# Designing an antibody Fv against a Knr4/Smi1-like protein

The target is a Knr4/Smi1-like domain-containing protein from Pseudomonas: MDRYEDLQPDKASGLLAKLETANAQVLAALTADHSQVPADYVAFMKELGWGEVGEAAYMLYEGLLTPDQVYDEDDELPLDGILLFGDDMQGYCSGFDTNNGWVVVDIDPVSREAHQVADSFSEYIREMLNDL

The starting Fv, with heavy (H:) and light (L:) chains each numbered sequentially: VH: EVKLHQSGAELVNPGASVKISCKAPGYVLKRDKMEWVKQRPGHGLEWIGEIVHQNGKTNYNEKFKDKATFTADTSSNTAYMQLSSLTSDDSAVYYCAKNFTLYWGQGTTVTVSS VL: DIELTQSPSSMYASLGERVTITCKASQDIKKFLNWFQQKPGKSPKTLIYHAQRLMDGVPSRFSGSGSGQDYSLIISSLEFEDMGIYYCLQGRNRPLTFGGGTKLELK

A model of the two together, with the target as the first chain:
């Protein structure tokens, strides 16, 4: 069940070294709150975890957050169905579009529009790490 | 359009302190940082440091750690920078900037009289 | 600290000319590089973030490119309103650091 065995070296001494694996309560909440949550995202949280990637290059949240948990509550955001899993610490958030097959989107910090950037979390995270 | 509004120009005596405010109409992310930047002719732009709006966590450029103090008022979306023990080297335009310098304030000119 | 070296420090160019401004980092900054414009007496205006992403409302004649240590800002066809000073800024490491600026003037 090691979807990310190839990333374990990065966990040990690389870009993922600061991540903390999610505890059982977090993992249970992810699936209980979101019955269609992608299995590759849940596996990542279990095997590698959440937190700071690299030297403040990206932040993976502990679980999925709604837009009002991440953005200023005074903003009126047309982000219905979006659940967020992280941000690049420069204003770009990333998440899932639950109304479009849970594809990975980023939220442009200027337009506030969601744009698909990957078909799956596994694809997204590997591309992001490769670009770092 | 998002505009950061800074407090007005200051004329101050050597040895005094000044407190500059920067009001945002809102923040994009609750973990957003407010950056502070100094600009002087002949010295370019210098990053003073940053403050996380929501929890007040600060990170100072080592050069300014004994000069600048950041605070924030989350209820008013206002960040503050206090400059202490002012000298002529502190005369500059000071900017706040939000979302990793995507949006800039209008600047606050501080003039330390001789 | 990461040093950013901009070239040229100043230049003259004609309307309609293609302009290229470069920024070289002292180490790999992984595209965490912004470009901003400052006109005399005005606050900075960010044009490009993450090396190549255009801010909303910035004309499409502006573009950014580069990776690693070498980055460029390109104006495909210079217009009168493009005069000012252009700066690069890196966000890879703290402290944030700035290029020395490039003053762009019309011939």
């Amino acid at each position: 069940m090691d979807r990310y065995e190839d990333l374990q070296p990065d966990k040990a001494s690389g870009l993922l070294a600061k991540l903390e694996t999610a505890n059982a309560q977090v993992l249970a909440a992810l699936t209980a709150d979101h019955s269609q949550v992608p299995a590759d995202y849940v596996a990542f949280m279990k095997e590698l975890g959440w937190g700071e990637v690299g030297e403040a290059a990206y932040m993976l949240y502990e679980g999925l957050l709604t837009p009002d948990q991440v953005y200023d509550e005074d903003d009126e955001l047309p982000l219905d169905g979006i659940l967020l899993f992280g941000d690049d610490m420069q204003g770009y958030c990333s998440g899932f579009d639950t109304n479009n097959g849970w594809v990975v989107v980023d939220i442009d910090p200027v337009s506030r529009e969601a744009h698909q950037v990957a078909d799956s979390f596994s694809e997204y995270i590997r591309e992001m790490l490769n670009d770092l | 359009e998002v505009k950061l509004h800074q407090s007005g120009a200051e004329l101050v005596n050597p040895g005094a302190s000044v407190k500059i405010s920067c009001k945002a109409p809102g923040y994009v992310l609750k973990r957003d940082k407010m950056e502070w930047v100094k600009q002087r002719p002949g010295h370019g732009l210098e990053w003073i440091g940053e403050i996380v709006h929501q929890n007040g966590k600060t990170n100072y450029n080592e050069k300014f750690k004994d000069k600048a103090t950041f605070t924030a008022d989350t209820s008013s979306n206002t960040a503050y920078m206090q400059l202490s023990s002012l000298t002529s080297d502190d005369s500059a335009v000071y900017y706040c900037a939000k979302n990793f310098t995507l949006y800039w304030g209008q600047g606050t000119t501080v003039t330390v009289s001789s | 600290d990461i040093e950013l070296t901009q070239s040229p420090s100043s230049m003259y160019a004609s309307l309609g000319e293609r302009v290229t401004i470069t920024c070289k980092a002292s180490q790999d900054i992984k595209k965490f590089l912004n470009w901003f414009q400052q006109k005399p007496g005005k606050s900075p205006k960010t044009l490009i973030y993450h090396a190549q992403r255009l801010m909303d409302g910035v004309p499409s004649r502006f573009s950014g490119s580069g990776s690693g240590q070498d980055y460029s800002l390109i104006i495909s066809s210079l217009e009168f309103e493009d005069m000012g000073i252009y700066y690069c800024l890196q966000g890879r490491n703290r402290p944030l650091t700035f290029g020395g600026g490039t003053k762009l003037e019309l011939k």

All structures and binding effects here are computed predictions, not measurements.

## The heavy-chain loops and CDR-L2

Trial 1. Should I expect H:valine 28 to lysine, H:arginine 31 to histidine, H:valine 52 to leucine and H:glutamine 54 to tyrosine to change binding?

Result: Yes, predicted binding improves, and this becomes the current lead. The starting Fv has no reliable placement on the target. Now, in CDR-H1, H:Lys28 lies against target Asp72 with a backbone hydrogen bond, while H:His31 contacts target Met59 and Tyr61 and hydrogen-bonds to Asp87. In CDR-H2, H:Leu52 meets target Met89 and H:Tyr54 grazes Met59. Greasy side chains suit these methionines, but no single edit can take the credit.

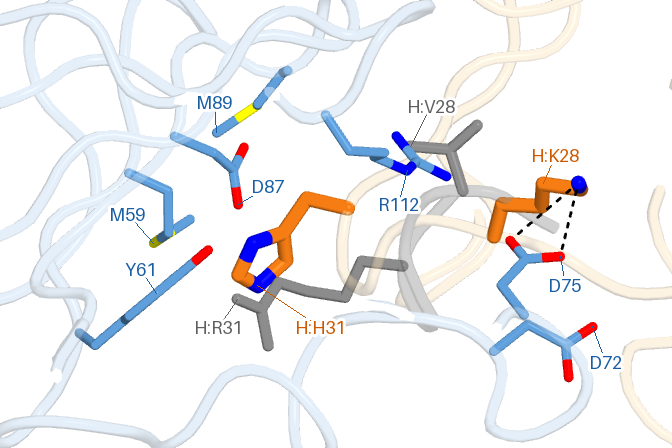
H:valine 28 to lysine and H:arginine 31 to histidine (old side chains gray, new orange), with target residues including Met59, Tyr61, Asp72 and Asp87 in blue. Only one of the repeated predictions is pictured each time, with dashes for its possible hydrogen bonds; some don't hold up in repeat predictions, and the text doesn't count them.

Trial 2. Is binding lower or higher after H:leucine 102 to arginine?

Result: Much lower, by prediction, so the lead stands. H:Leu102 in CDR-H3 rests on target Pro109, and with arginine the complex cannot be modelled confidently. A long, charged side chain probably suits this nonpolar spot poorly.

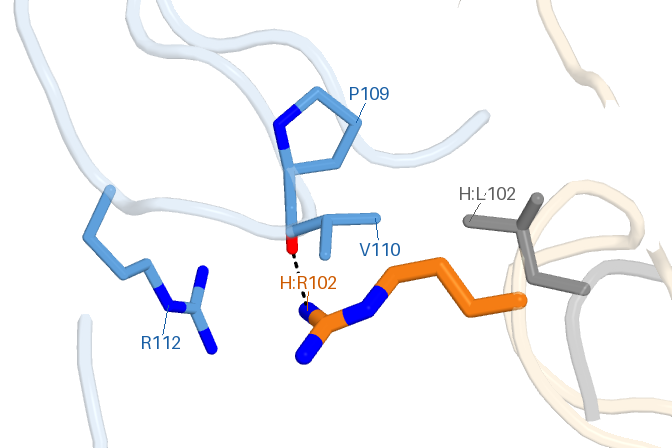
H:leucine 102 to arginine, with target Pro109, Val110 and Arg112.

Trial 3. Is binding lost with H:tyrosine 27 to phenylalanine, H:phenylalanine 100 to asparagine, L:lysine 30 to asparagine and L:histidine 50 to tyrosine?

Result: Yes, predicted binding declines sharply, and the edits are dropped. In the lead, H:Phe100 presses on target Gln90 and L:Lys30 forms a salt bridge with target Asp131, while H:Tyr27 and L:His50 skim target Asp72 and Tyr92, respectively. The variant finds no dependable position. Removing the salt bridge is one possible cause among several.

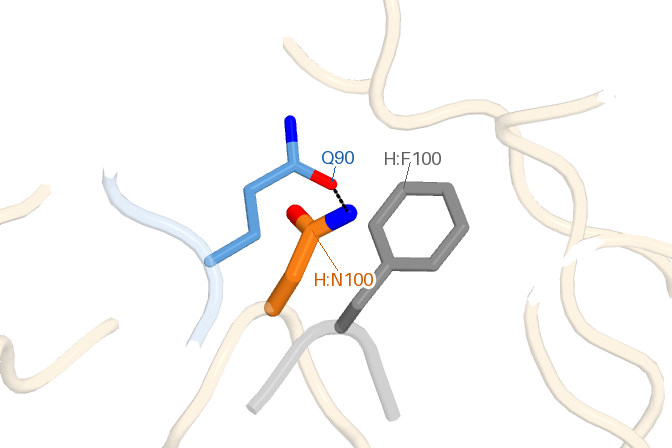
H:phenylalanine 100 to asparagine, with target Gln90.

Trial 4. How does L:histidine 50 to proline alter recognition of the target?

Result: Modelled recognition worsens greatly, and histidine stays. L:His50 in CDR-L2 only brushes target Tyr92, yet proline leaves the docking uncertain. So light a contact hardly explains this; proline may distort the loop's backbone.

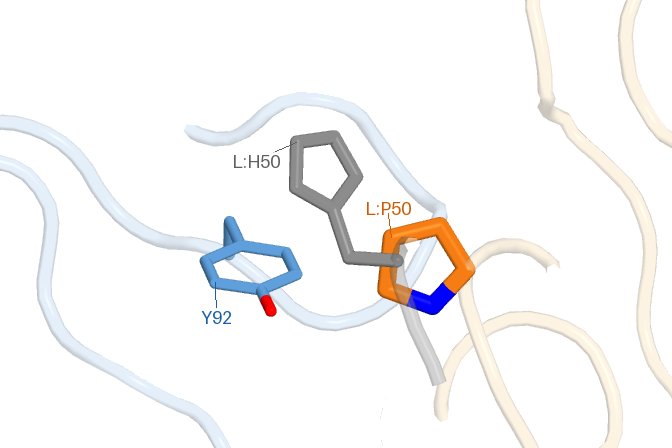
L:histidine 50 to proline, with target Tyr92.

Trial 5. Suppose H:glycine 26 to histidine, H:lysine 33 to valine and L:histidine 50 to isoleucine were present. Would the Fv be a poorer binder?

Result: Yes, a far poorer one in the prediction, so none is kept. No convincing complex emerges. In the lead, H:Lys33 lies against target Met89, which the shorter valine may not reach. H:Gly26 and L:His50 make only glancing contact, with target Asp72 and Tyr92, but their edits could also be responsible.

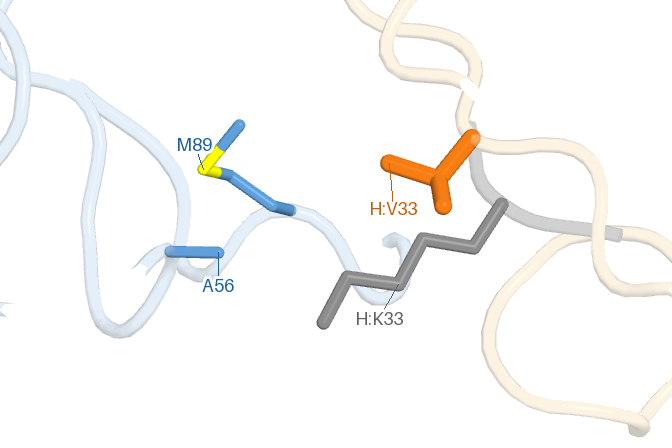
H:lysine 33 to valine, with target Ala56 and Met89.

## CDR-L1, CDR-H1 and their neighbours

Trial 6. Could you tell me whether L:phenylalanine 32 to tryptophan is likely to hurt the interaction?

Result: No, it is predicted to help, and it joins the current lead. Phenylalanine in CDR-L1 just reaches target Asp88, whereas the broader tryptophan ring settles against target Tyr92. The heavy chain adjusts too: H:Leu29 meets target Val70, H:Lys33 forms a backbone hydrogen bond with Met89, and H:Lys57 pairs with Glu55, though H:Lys28 leaves Asp72. The aromatic contact may steady the whole Fv.

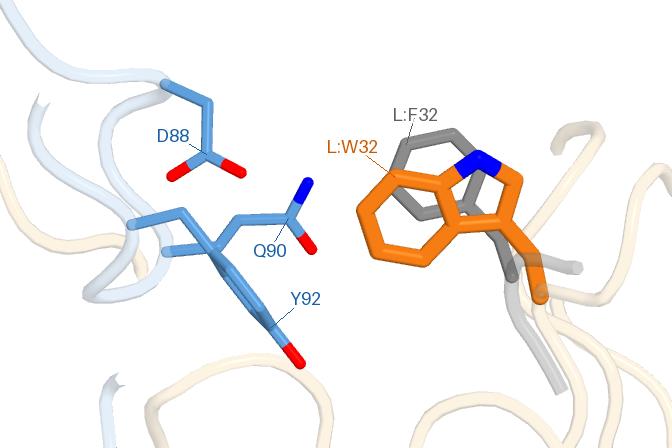
L:phenylalanine 32 to tryptophan, with target Asp88, Gln90 and Tyr92.

Trial 7. Should I expect H:aspartate 32 to tyrosine to leave binding intact, or change it?

Result: Change it, for the better in the model, so it is carried forward. Aspartate lightly touches target Met89, Gln90 and Gly91, and tyrosine only grazes Met89, while H:Lys28 regains target Asp72. Tyrosine's own contact explains little. Removing a negative charge facing an acidic target may be the benefit.

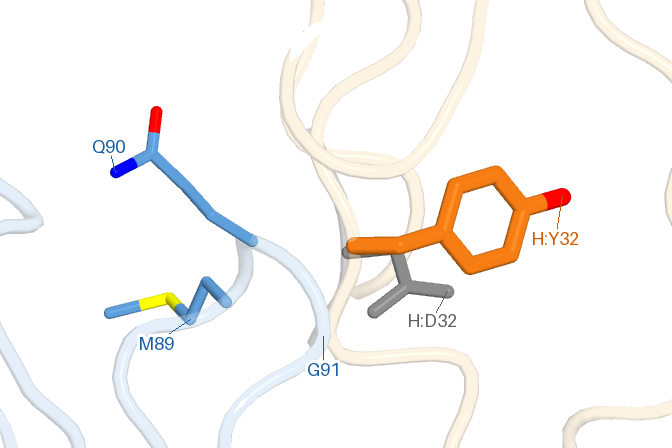
H:aspartate 32 to tyrosine, with target Met89, Gln90 and Gly91.

Trial 8. Is binding lower or higher after H:leucine 29 to tyrosine, H:tyrosine 32 to arginine and L:arginine 92 to asparagine?

Result: Predicted binding is far lower, and the lead is unchanged. H:Leu29 nestles among target Tyr61, Leu65 and Val70, but tyrosine, perhaps too bulky, keeps only Leu65. H:Arg32 loses the touch on target Met89, and L:Asn92 loses arginine's hydrogen bond to the target Asp131 backbone. H:His31 and H:Lys33 also shed hydrogen bonds. New light-chain contacts with target Gln90 and Tyr92 do not compensate.

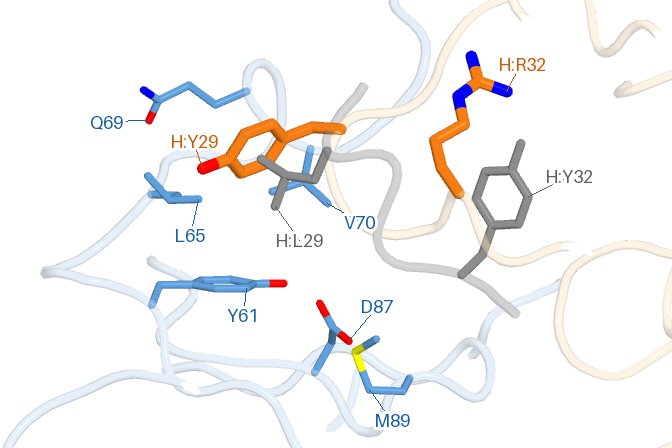
H:leucine 29 to tyrosine and H:tyrosine 32 to arginine, with target residues including Tyr61, Leu65, Val70 and Met89.

## CDR-L3 and CDR-H3

Trial 9. Is binding lost with L:glycine 91 to histidine?

Result: Yes, computed binding falls steeply, and glycine stays for this round. Neither residue, in CDR-L3, contacts the target consistently. H:Leu29 gains a backbone hydrogen bond with target Val70 but loses Tyr61. The effect looks indirect, possibly from crowding within the Fv.

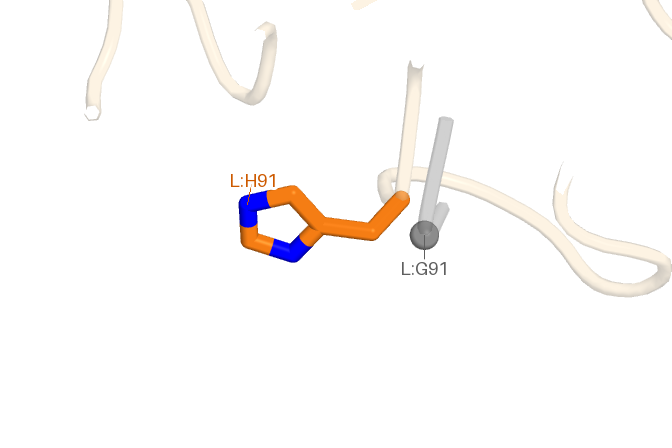
L:glycine 91 to histidine, with no target residue near enough to draw.

Trial 10. How do H:phenylalanine 100 to alanine, H:leucine 102 to isoleucine and L:glycine 91 to histidine alter recognition?

Result: Predicted recognition improves, making this the current lead. H:Ala100 still contacts target Gln90, which L:His91 now brushes. H:Ile102 trades leucine's firmer contact with target Pro109 for light touches on Tyr92, Pro109 and Val110, and L:Asp56 leaves Val110. The same histidine was harmful alone, so its context matters. Alanine may make room for it, although the two heavy-chain edits are not tested separately.

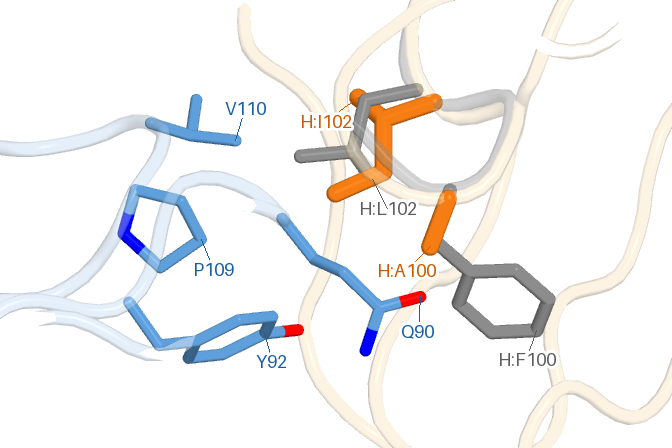
H:leucine 102 to isoleucine and H:phenylalanine 100 to alanine, with target Gln90, Tyr92, Pro109 and Val110.

## CDR-H2 and surrounding loops

Trial 11. Suppose H:tyrosine 27 to leucine, H:lysine 28 to tryptophan and H:leucine 52 to tyrosine were present. Would the Fv be a poorer binder?

Result: Yes, it is predicted to be much poorer, and the edits are discarded. H:Lys28 runs along target Gln69, Tyr71 and Asp72 and hydrogen-bonds to the Asp68 and Val70 backbones; tryptophan merely skims Val70, Asp72 and Arg112. H:Leu27 contacts target Asp72 instead of Tyr71, and H:Tyr52 loses Met89. H:Leu29 shifts from target Tyr61 and Leu65 to Cys93, suggesting that CDR-H1 has slipped out of place.

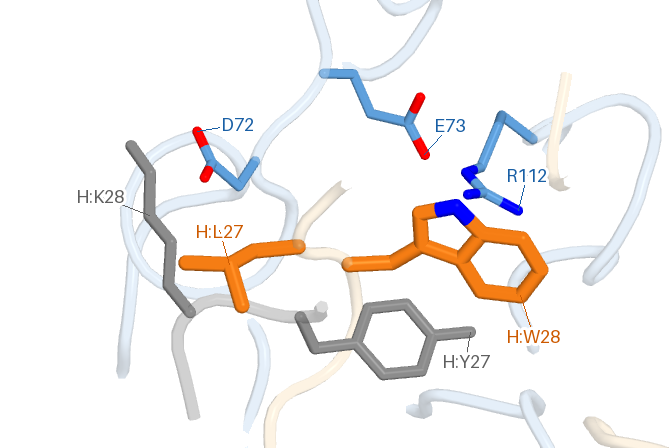
H:lysine 28 to tryptophan and H:tyrosine 27 to leucine, with the old binder overlaid on the new pose near target Asp72, Glu73 and Arg112.

Trial 12. Are H:lysine 57 to serine, L:glutamine 52 to aspartate and L:proline 95 to leucine likely to hurt the interaction?

Result: No, the modelled interaction stays about the same, and the lead is retained. Serine gives up a salt bridge with target Glu52 but also removes a positive charge near target Lys18, so the effects may cancel. Neither light-chain position has lasting target contact before or after.

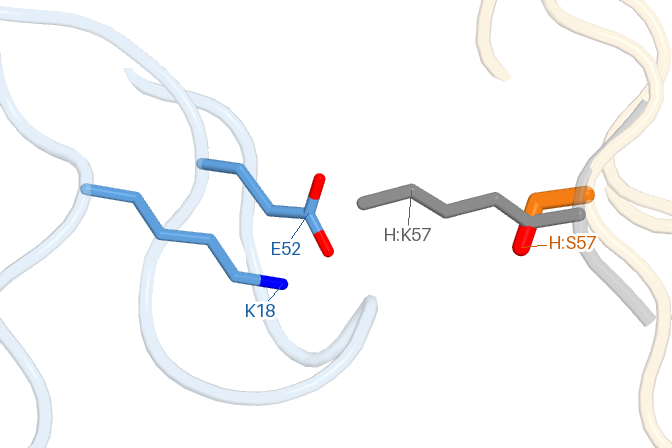
H:lysine 57 to serine, with target Lys18 and Glu52.

Trial 13. Should I expect H:tyrosine 54 to serine to leave binding intact, or change it?

Result: Change it, much for the worse by prediction, so tyrosine stays. Its ring lies on target Met59, which serine does not reach. H:Lys28 also loses target Asp68 and Gln69, and H:Leu29 loses Tyr61. The ring therefore seems to help seat CDR-H1 as well.

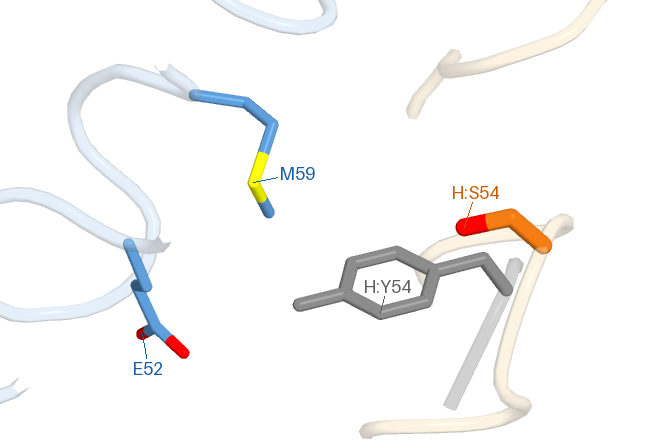
H:tyrosine 54 to serine, with target Glu52 and Met59.

## Around target Gln90, Tyr92 and Asp108

Trial 14. Is binding lower or higher after L:tyrosine 49 to isoleucine?

Result: Far lower in the prediction, and the edit is rejected. This framework tyrosine covers target Asp108, Pro109 and Val110 and hydrogen-bonds to Asp108. Isoleucine offers neither a flat ring nor a hydroxyl, which probably explains why the Fv no longer docks reliably.

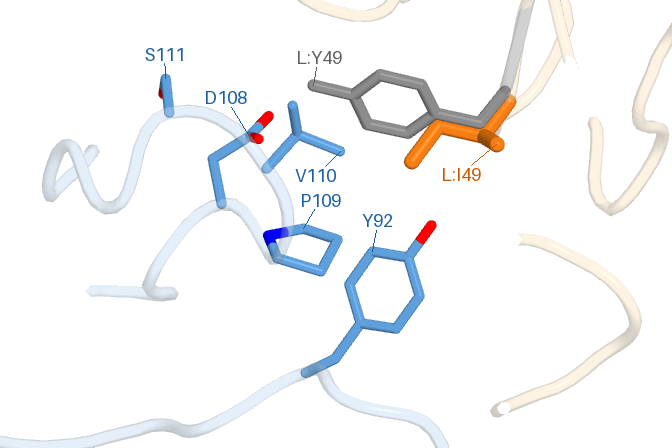
L:tyrosine 49 to isoleucine, with the variant overlaid on the earlier pose near target Asp108, Pro109 and Val110.

Trial 15. Is binding lost with L:tryptophan 32 to tyrosine?

Result: Yes, predicted binding declines, so tryptophan remains. Tyrosine loses the contact with target Tyr92 and makes no stable replacement. Phenylalanine also fares worse here, suggesting that a single ring is too small.

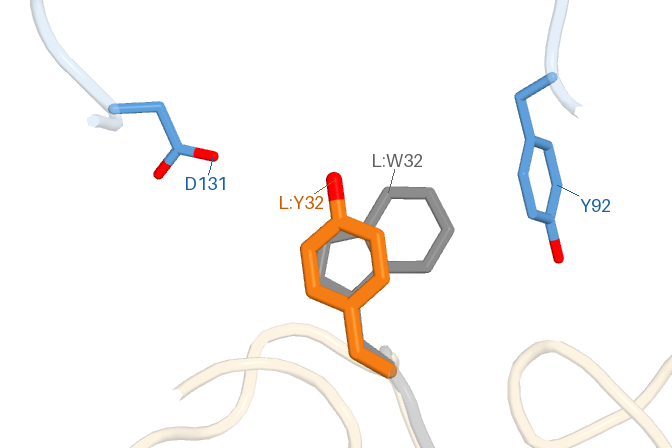
L:tryptophan 32 to tyrosine, with target Tyr92 and Asp131.

Trial 16. How does H:asparagine 99 to alanine alter recognition?

Result: Computed recognition worsens, and asparagine is kept. H:Asn99 in CDR-H3 sits against target Gln90, which the shorter alanine scarcely reaches. A new backbone hydrogen bond between H:Gly26 and target Asp72 does not offset the apparent loss of fit.

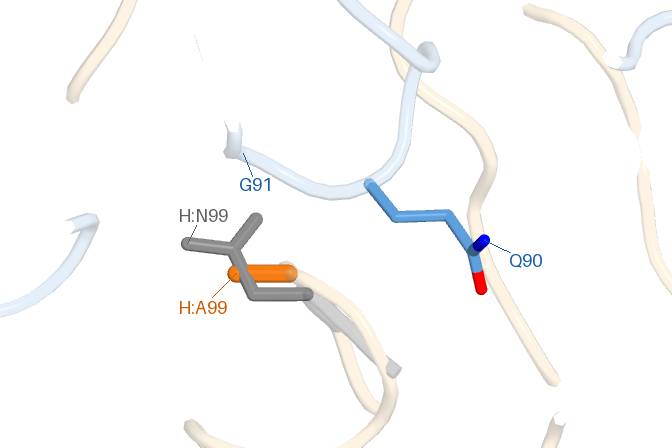
H:asparagine 99 to alanine, with target Gln90 and Gly91.

## What this target wants from a binder

The best design is the lead from trial 10, which also carries the edits from trials 1, 6 and 7. It has a confidently modelled interface and far better predicted binding than the start.

Its sequence is: VH: EVKLHQSGAELVNPGASVKISCKAPGYKLKHYKMEWVKQRPGHGLEWIGEILHYNGKTNYNEKFKDKATFTADTSSNTAYMQLSSLTSDDSAVYYCAKNATIYWGQGTTVTVSS VL: DIELTQSPSSMYASLGERVTITCKASQDIKKWLNWFQQKPGKSPKTLIYHAQRLMDGVPSRFSGSGSGQDYSLIISSLEFEDMGIYYCLQHRNRPLTFGGGTKLELK

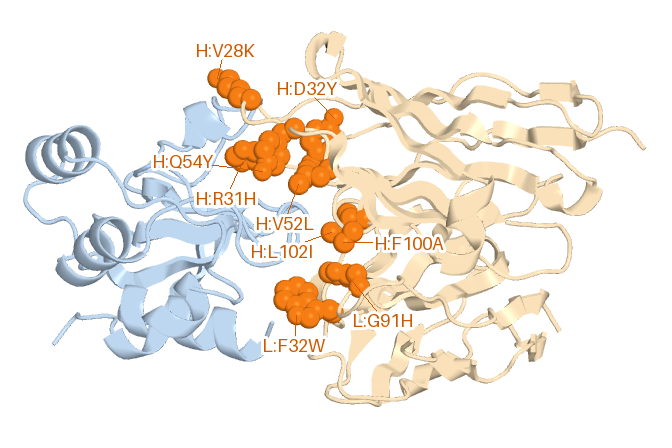
The final complex, with the target pale blue, the binder pale orange and side chains that differ from the start as orange spheres.

The predictions favor large aromatic side chains at three sites: H:Tyr54 on target Met59, L:Trp32 on target Tyr92, and L:Tyr49 on target Asp108 to Val110. Single edits support each, as they do H:Asn99 against target Gln90 and tyrosine over aspartate at H:32.

Other preferences rest on contacts and grouped edits. These include slender, positive H:Lys28 along target Asp68 to Asp72, aliphatic H:Leu29 among target Tyr61, Leu65 and Val70, and H:Leu52 and H:Lys33 against target Met89. Positive light-chain residues complement the target's acidic surface, with L:Lys30 pairing with Asp131 and L:Arg53 with Asp108.

The predictions argue against shrinking the aromatic anchors, arginine at H:102, proline at L:50, and histidine at L:91 without the accompanying CDR-H3 edits. Bulky rings at H:28, H:29 and H:52 are suspect, though tried only in combination.